The surface that the binder covers is a mostly helical patch, strongly basic, with a few greasy and polar residues set among the charges. It belongs to the DUF6630 domain-containing protein from Lachnospiraceae, and the binder is an 88-residue helical miniprotein. All structures and binding effects described here are computed predictions; none has been measured.

Target sequence: MGFFKSRQEKEVPDTHEEPHYHHPLLEIVRIVCSNNPEILDSARKCIKNTEKYYQSHLEDYEARGMSLKNPPASLQWMGCIDLLIHHQFACECDWCEELSGFLSAVSDLKTVKRHSLEIEESWFQQQDSIPQWCEILDKKWEKSGYVLAAFDIDSDSYVMFLCQKNFLKKLKALAESLGFRIDLSMNM

Starting binder sequence, the first parent: NDESEVERMMEEFFALSDAFVDRMFEKAEEEGLSEDDLKEIKKSLQPLHDTMFSIMEAYNSGEMSEDEAKEAMAEESKKLRELIEKYK

Backbone model:
């Protein structure tokens, strides 16, 4: 027998492992949605059974030009981002979006409403780019402790979310560990 | 990704606070919770948020030790849970 070590008491894991600590993508979703249980449940399905999740969300994936030929990691990344957009924790603007559309999209974020963040159209120049408008919001919201961050989806659109600045470093590291990118929207 | 206990306590605090506010928004839409009640909840949360931001600033600058920050954050978390219980 190769186990003559004492077995009077098995070493039992005594830590509480919560599902959101097992996968970096689930951690990202948890942070962005403030631990919303419905969103986390859907994200777990996307991560655990990506093919089944794809089949139940065909319209979203087709709109992205994606299929099961894409790597599972890419399907998981985009699926969780679309989940956040659907629940108004993220918003998407095409690069050519006009100022009024940009302001409408950002003001509709559940998180912007939650924190009563002010937006005034007079702060902005119509001819500026989305990253420049995001920089203005970051400056105006400086005292709030929040910034606009973005998921890099390798496209001409911007997918933005409100981020408490103390979480940004962790979110960047989690995305990098998956081979993806999160950054300030103004750096996109 | 190194995770300090201070950072984890901050994350748990804000996740709980945010979920509380989101739940109250849902309740207002479903059951007609007044705008005055929502305003009062946000007003009650603001001092707790301000203190948590101050603790994190002091910890990051080295003005507050890890043990001091953990103790201060535990006290703020207790206040948050008491506030949430008041509205159940």
């Amino acid at each position: 027998m190769g186990f003559f070590k004492s077995r009077q008491e098995k070493e039992v894991p005594d830590t509480h492992e919560e599902p959101h600590y097992h996968h970096p993508l689930l951690e990202i979703v948890r942070i962005v949605c403030s631990n919303n249980p419905e969103i986390l449940d859907s994200a777990r399905k996307c991560i655990k059974n990506t093919e089944k999740y794809y089949q139940s969300h065909l319209e979203d994936y087709e709109a992205r030009g994606m299929s099961l030929k894409n790597p599972p990691a890419s399907l998981q990344w985009m699926g969780c981002i679309d989940l956040l957009i659907h629940h108004q924790f993220a918003c998407e603007c095409d690069w050519c979006e006009e100022l009024s559309g940009f302001l409408s999209a950002v003001s509709d974020l559940k998180t912007v409403k939650r924190h009563s963040l002010e937006i005034e159209e007079s702060w902005f120049q119509q001819q500026d780019s989305i990253p420049q408008w995001c920089e203005i919001l970051d400056k105006k919201w400086e005292k709030s402790g929040y910034v606009l961050a973005a998921f890099d989806i390798d496209s001409d659109s911007y997918v933005m979310f409100l981020c408490q600045k103390n979480f940004l470093k962790k979110l960047k590291a989690l995305a990098e560990s998956l081979g993806f990118r999160i950054d300030l929207s103004m750096n996109m | 990704n190194d995770e300090s206990e201070v950072e984890r306590m901050m994350e748990e605090f804000f996740a709980l606070s945010d979920a509380f506010v989101d739940r109250m928004f849902e309740k207002a839409e479903e059951e007609g919770l007044s705008e005055d009640d929502l305003k009062e909840i946000k007003k009650s949360l603001q001092p707790l948020h301000d203190t948590m931001f101050s603790i994190m600033e002091a910890y990051n600058s080295g003005e507050m030790s890890e043990d001091e920050a953990k103790e201060a954050m535990a006290e703020e978390s207790k206040k948050l849970r008491e506030l949430i219980e008041k509205y159940k």

On the target, R30, K110, K113, R114 and K170 supply the positive charge, E27 is an acidic exception, and I31 and F167 offer nonpolar surface. Q164, N166 and the S34–N35 loop add polar edges. The binder's first helix does most of the work: its E11 pairs with R30 and K170, its F14 lies against Q164 and F167, and its D18 and D22 face R114. From the second helix, K42 hydrogen-bonds to S116 and F53 rests on Q164.

## Step 1: A15I

Position 15 is in the binder's first helix, between F14 and D18. The alanine there only grazes target residues S34 and N35.

The way I see it, A15I is a predicted gain for binding, and it becomes part of the parent sequence. I15 now lies against S34 and F167, and the pose shifts. Binder E12 picks up a salt bridge with R30, while D18 loses its hydrogen bond to S34. The likely reason is size: isoleucine offers more nonpolar surface than alanine.

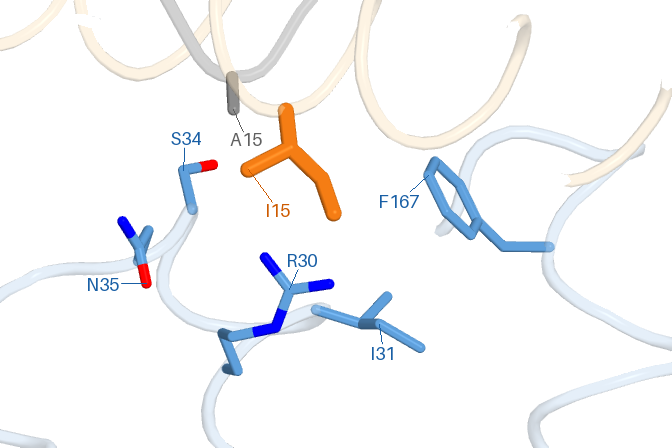
Close-up of A15I with target residues R30, I31, S34, N35 and F167; the old side chain is gray, the new one orange and the target's residues blue. In every panel, a dashed line is a polar contact in that particular model; the text follows the consensus of the predictions, so the two can differ.

## Step 2: M10S with A19L

Both positions are in the first helix. In the parent sequence M10 rests on target N166, and A19 has only a loose contact with S34.

Per the run, the M10S and A19L pair appears to be neutral in predicted binding, so the parent sequence stands. S10 has no lasting contact with the target. L19 reaches toward S34, N35 and N36 but holds none of them firmly. I15 also trades F167 for N35 as the pose moves. A small loss at 10 may be offset elsewhere, though the pair cannot show it.

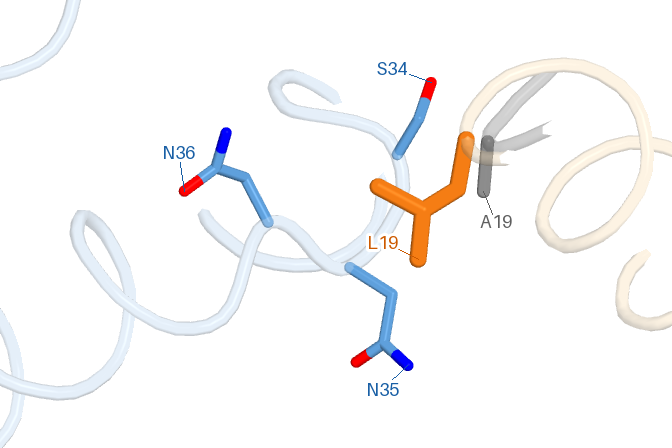
Close-up of A19L with target residues S34, N35 and N36.

## Step 3: L16F

L16 is in the first helix and has no lasting contact with the target.

In the L16F variant, the predicted bond with the target is about as strong as in the parent sequence, which is kept. F16 finds no steady partner either, although the pose shifts and the neighboring F14 now reaches F167. A bulkier aromatic ring probably matters little where the side chain does not meet the target.

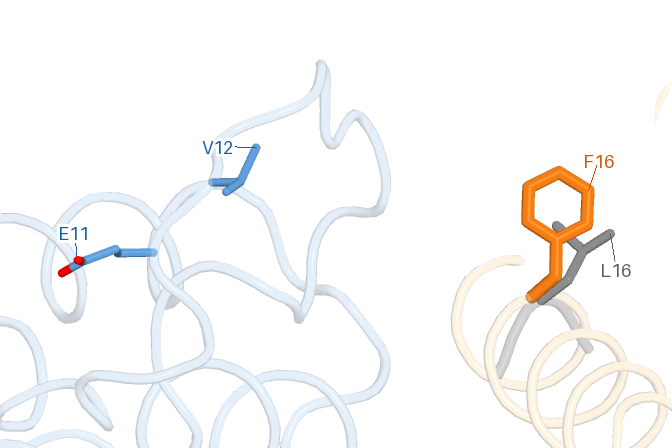
Close-up of L16F with target residues E11 and V12.

## Step 4: M10N with H49E

M10 again rests on target N166. H49, in the second helix, touches nothing on the target.

Introduced into the binder together, M10N and H49E give a predicted affinity that is improved, and both are carried forward. N10 forms a hydrogen bond to Q164, while E49 stays clear of the target. Binder E11 regains a salt bridge with R30 and meets I31, at the price of sitting near E27, which has the same charge. I15 loses F167, and F25 loses R114. A polar side chain plausibly suits the Q164–N166 edge, but the share owed to each substitution is unknown.

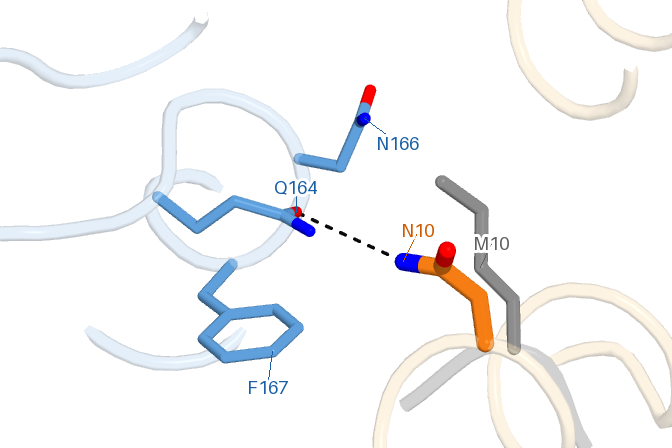
Close-up of M10N with target residues Q164, N166 and F167.

## Step 5: E11Q

E11 is central to the first helix's contacts. It forms salt bridges with R30 and K170 and lies against I31, F167 and K170, with E27 close by.

With the parent sequence as the baseline, E11Q lowers predicted affinity for the target, and it is dropped. Q11 keeps F167 and a hydrogen bond to K170, but loses R30 and I31. Farther off, F53 lets go of G145 and Y146. The neutral amide probably gives up charge pairing without adding nonpolar cover in return.

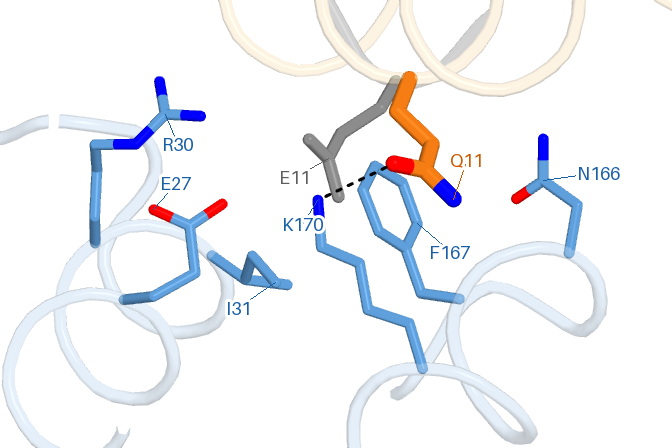
Close-up of E11Q with target residues E27, R30, I31, N166, F167 and K170.

## Step 6: E11F with F14G

E11 is as described in the previous step. F14, one turn further along the helix, rests on target Q164.

The way I see it, E11F with F14G is a large predicted loss for binding, and the parent sequence stays. F11 does cover I31, F167 and K170, but both salt bridges are gone. G14 is left with a backbone hydrogen bond to Q164. N10 loses its own bond to Q164, and D18 turns from R114 toward Y146 and Q164. Glycine has no side chain to fill the space of a phenylalanine, which may weigh heavily, but the pair does not separate the two effects.

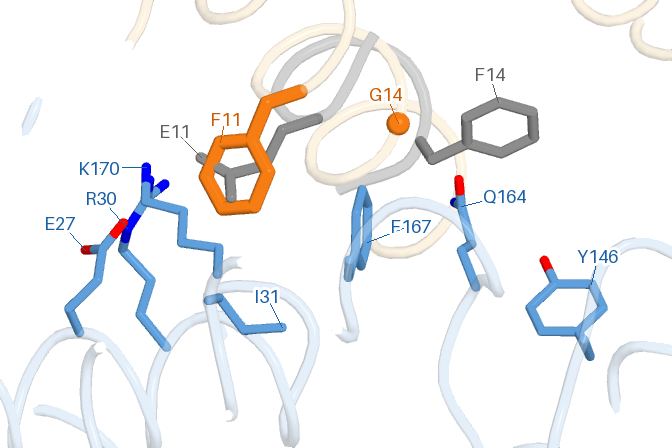
Close-up of E11F and F14G with target residues E27, R30, I31, Y146, Q164, F167 and K170.

## Step 7: F14E

This substitution tests position 14 alone. The phenylalanine rests on Q164, close to F167.

Per the run, F14E appears to compromise predicted binding severely, and it is not kept. E14 still touches Q164 and F167, and even hydrogen-bonds to Q164. In the shifted pose, however, N10 loses Q164 and E11 loses its salt bridge with R30. A charged group is probably a poor replacement for an aromatic ring beside F167.

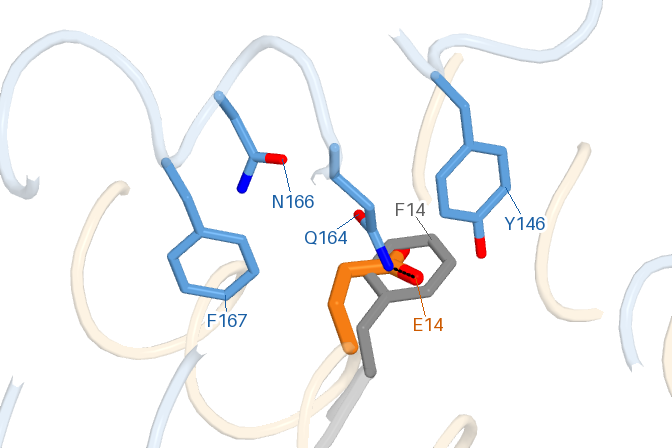
Close-up of F14E with target residues Y146, Q164, N166 and F167.

## Step 8: R8H with M56Q

R8, in the first helix, has no steady contact with the target. M56, in the second helix, lies against N166.

In the variant with R8H and M56Q, the predicted bond with the target is much weaker than in the parent sequence, which is retained. H8 and Q56 both lack a lasting contact. As the pose shifts, N10 loses Q164 and E11 loses R30. Losing the methionine's contact may contribute, but it hardly explains so large a drop, and the two substitutions are not separated.

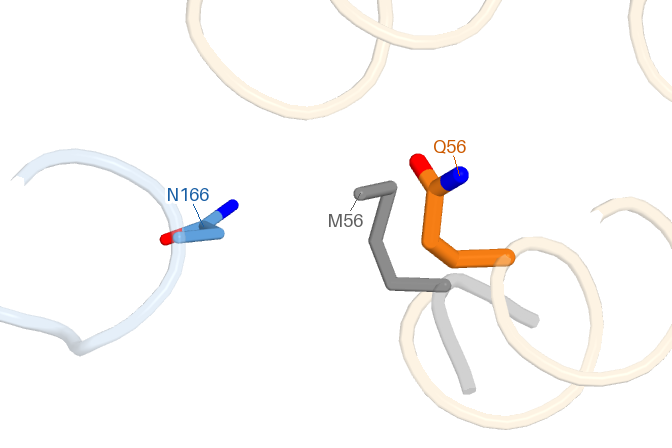
Close-up of M56Q with target residue N166.

## Step 9: E11L

Position 11 returns, this time alone. The parent's glutamate still pairs with R30 and K170, touches I31, F167 and K170, and sits near the like-charged E27.

Introduced into the binder, E11L gives a predicted affinity that is improved, and L11 joins the parent sequence. L11 gives up both salt bridges but keeps contact with I31, F167 and K170, and F14 now meets F167 as well. A nonpolar side chain likely suits I31 and F167, and it removes a negative charge from beside E27.

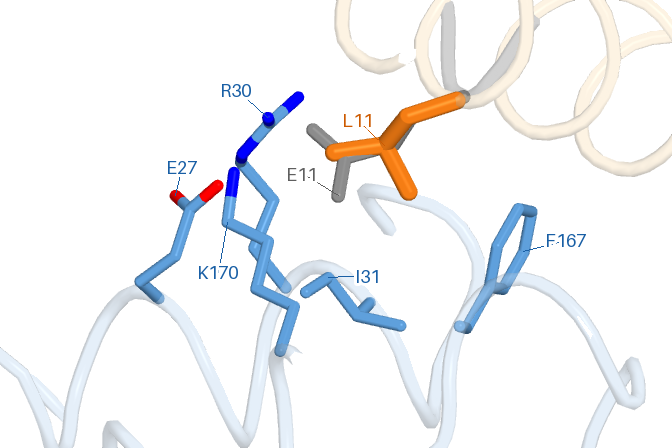
Close-up of E11L with target residues E27, R30, I31, F167 and K170.

## Step 10: N1S with E57D

N1 is in the loop at the binder's start, and E57 is in the second helix. Neither has a steady contact with the target.

With the parent sequence as the baseline, N1S and E57D keep predicted affinity at about the same level, and neither is adopted. S1 remains without a partner, while D57 forms a salt bridge with target K165. A single charge pair at an exposed edge may add little, since both groups are also well served by water.

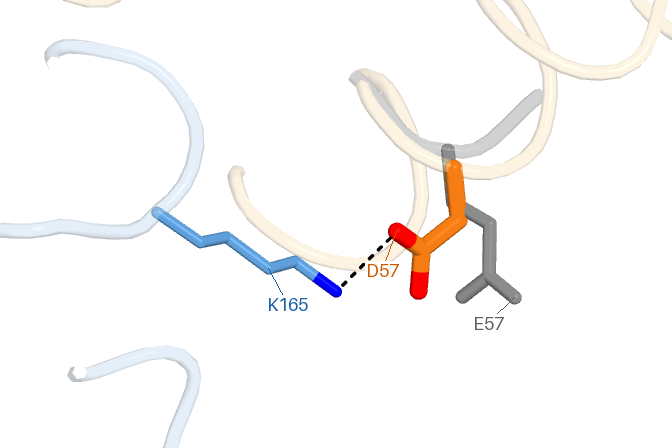
Close-up of E57D with target residue K165.

## Step 11: L11Q with F14L

In the parent sequence L11 covers I31, F167 and K170, and F14 covers Q164 and F167.

The way I see it, L11Q with F14L is a large predicted loss for binding, so the parent sequence remains. Q11 keeps F167 and a hydrogen bond to K170 but loses I31. L14 touches Q164, N166 and F167, and D18 loses its salt bridge with R114. The pair swaps a nonpolar side chain for a polar one and an aromatic for a smaller group; either change could matter.

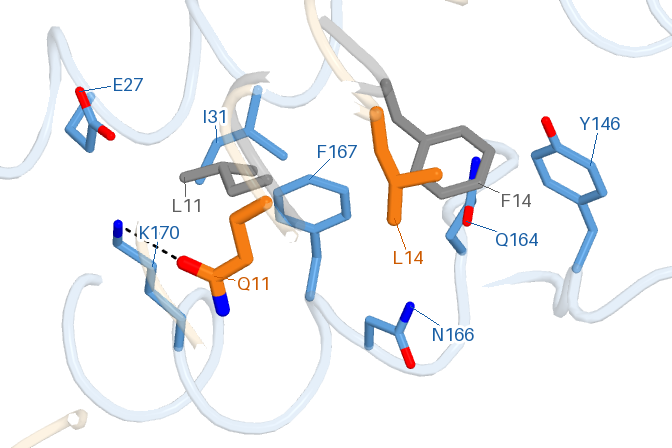
Close-up of L11Q and F14L with target residues E27, I31, Y146, Q164, N166, F167 and K170.

## Step 12: F25M with E31G

F25, near the end of the first helix, only skims target R114. E31, in the loop that follows, touches nothing on the target.

Per the run, F25M with E31G appears to boost predicted binding, and both enter the parent sequence. M25 lies against K113 and R114, and K42 gains a hydrogen bond to the backbone of K113. G31 makes no contact. Methionine's flexible chain may fit alongside those long basic residues, though the effect of E31G is not isolated.

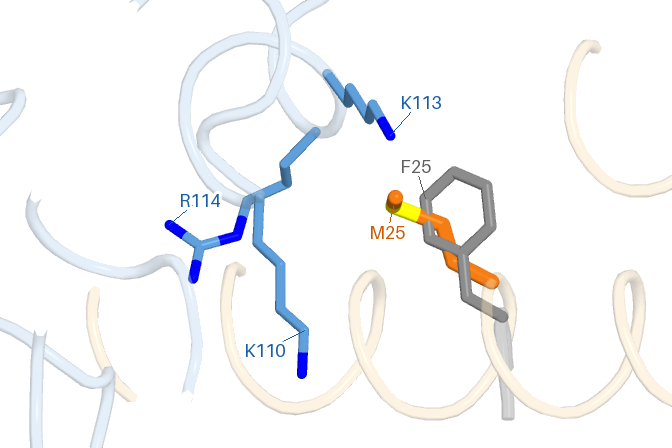
Close-up of F25M with target residues K110, K113 and R114.

## Step 13: L11I with M56E

L11 covers I31, F167 and K170; M56 rests on N166.

In the variant with L11I and M56E, the predicted bond with the target is weaker than in the parent sequence, which stays in place. I11 keeps F167 and K170 but loses I31. E56 stays on N166 and adds a hydrogen bond to it. I15 also loses N35, and F53 loses Y146. The branched isoleucine, though equally greasy, may fill this spot less well, but the glutamate could share the blame.

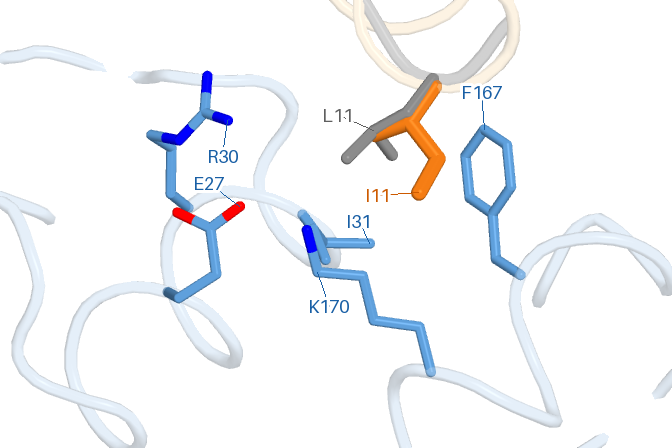
Close-up of L11I with target residues E27, R30, I31, F167 and K170.

## Step 14: D18V with F53Y

D18, in the first helix, forms a salt bridge with target R114. F53, in the second, lies against G145, Y146 and Q164.

Introduced into the binder, D18V and F53Y give a predicted affinity that is badly compromised, and both are rejected. V18 touches S34 instead of R114, and Y53 keeps only G145. M25 loses K113 and R114, and K42 loses its bond to the K113 backbone. New hydrogen bonds from N10 to Q164 and from N60 to N166 do not make up for this. Valine cannot pair with arginine's charge, a probable part of the loss.

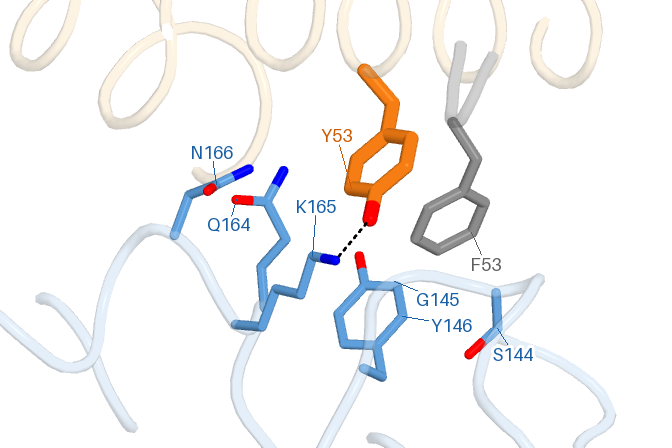
Close-up of F53Y with target residues S144, G145, Y146, Q164, K165 and N166.

## Step 15: L11D with E63K

L11 holds the same three target residues as before. E63, in a loop, is away from the target.

With the parent sequence as the baseline, L11D and E63K lower predicted affinity for the target, and the parent is unchanged. D11 forms a salt bridge with K170 and still touches F167, but loses I31. I15 leaves I31 and N35 for F167, and K63 makes no contact. The short, charged aspartate probably covers the nonpolar surface poorly, though E63K is not ruled out as a contributor.

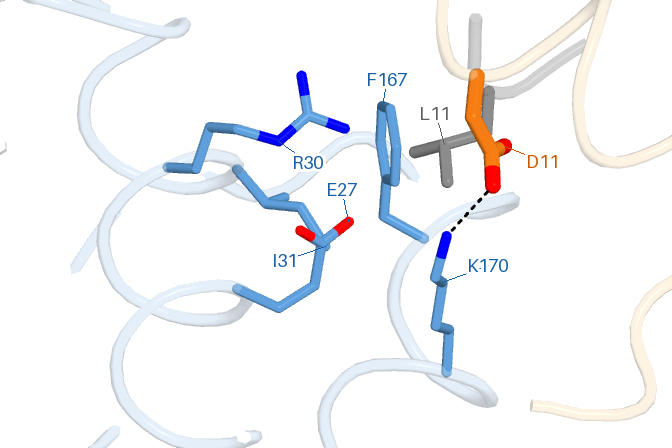
Close-up of L11D with target residues E27, R30, I31, F167 and K170.

## Step 16: N1W with M56N

N1 brushes target K170, and M56 lies against N166.

The way I see it, N1W with M56N is a predicted non-event for binding, and neither is carried forward. W1 settles on K170 and A173, while N56 has only a slight contact with N166. The tryptophan's added surface may offset what the shorter asparagine gives up, but the pair cannot confirm it.

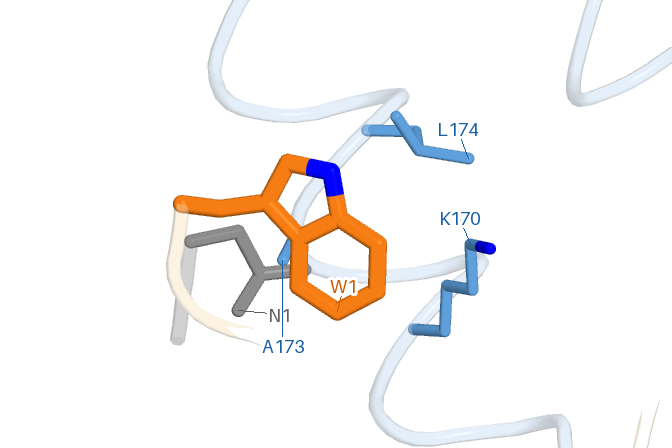
Close-up of N1W with target residues K170, A173 and L174.

## The design that stands

The overall best is the parent sequence from step 12, carrying A15I, M10N, H49E, E11L, F25M and E31G. It is predicted to bind far better than the starting design.

Final binder sequence: NDESEVERMNLEFFILSDAFVDRMMEKAEEGGLSEDDLKEIKKSLQPLEDTMFSIMEAYNSGEMSEDEAKEAMAEESKKLRELIEKYK

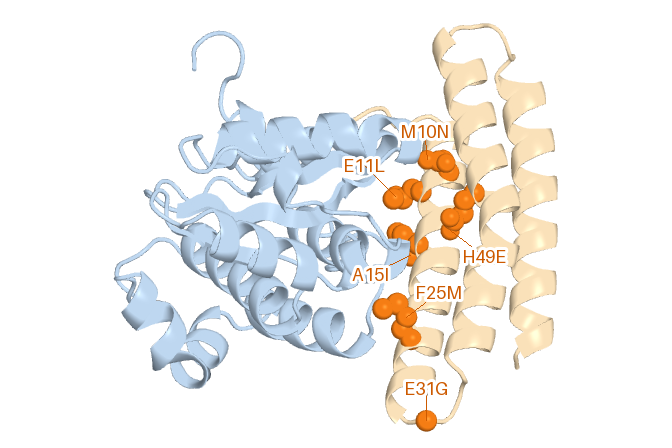
The whole final complex, with the target pale blue, the binder pale orange, and the side chains that differ from the start as orange spheres.

## What this target wants from a binder

The predictions favor a nonpolar center on the first helix with acidic residues around it. At position 11, leucine over I31 and F167 does better than glutamate, and glutamate does better than glutamine. Aspartate and isoleucine also fall short, but each was tested with a partner. Position 14 favors phenylalanine: glutamate alone is very costly, and glycine and leucine both appear in badly losing pairs. Position 15 favors isoleucine over alanine.

Around that center, acids suit the basic residues. E3 pairs with K170, E12 with R30, and D18 and D22 with R114. Of these only D18 was changed, and its loss came together with F53Y. Methionine at 25 looks favorable beside K113 and R114, with E31G as a possible contributor. On the second helix, K42 reaches S116 and the backbone of K113 and R114, and F53 covers G145, Y146 and Q164.

Two positions stay uncertain. Asparagine at 10 arrived in a winning pair, but its hydrogen bond to Q164 is absent from the final pose. At 56, methionine touches N166, yet its replacements range from neutral to very poor, always alongside another change.

What the predictions advise against is putting polar or charged side chains over I31 and F167, or trimming the aromatic at 14. They also caution against counting on one new edge contact, such as D57 with K165, to improve binding.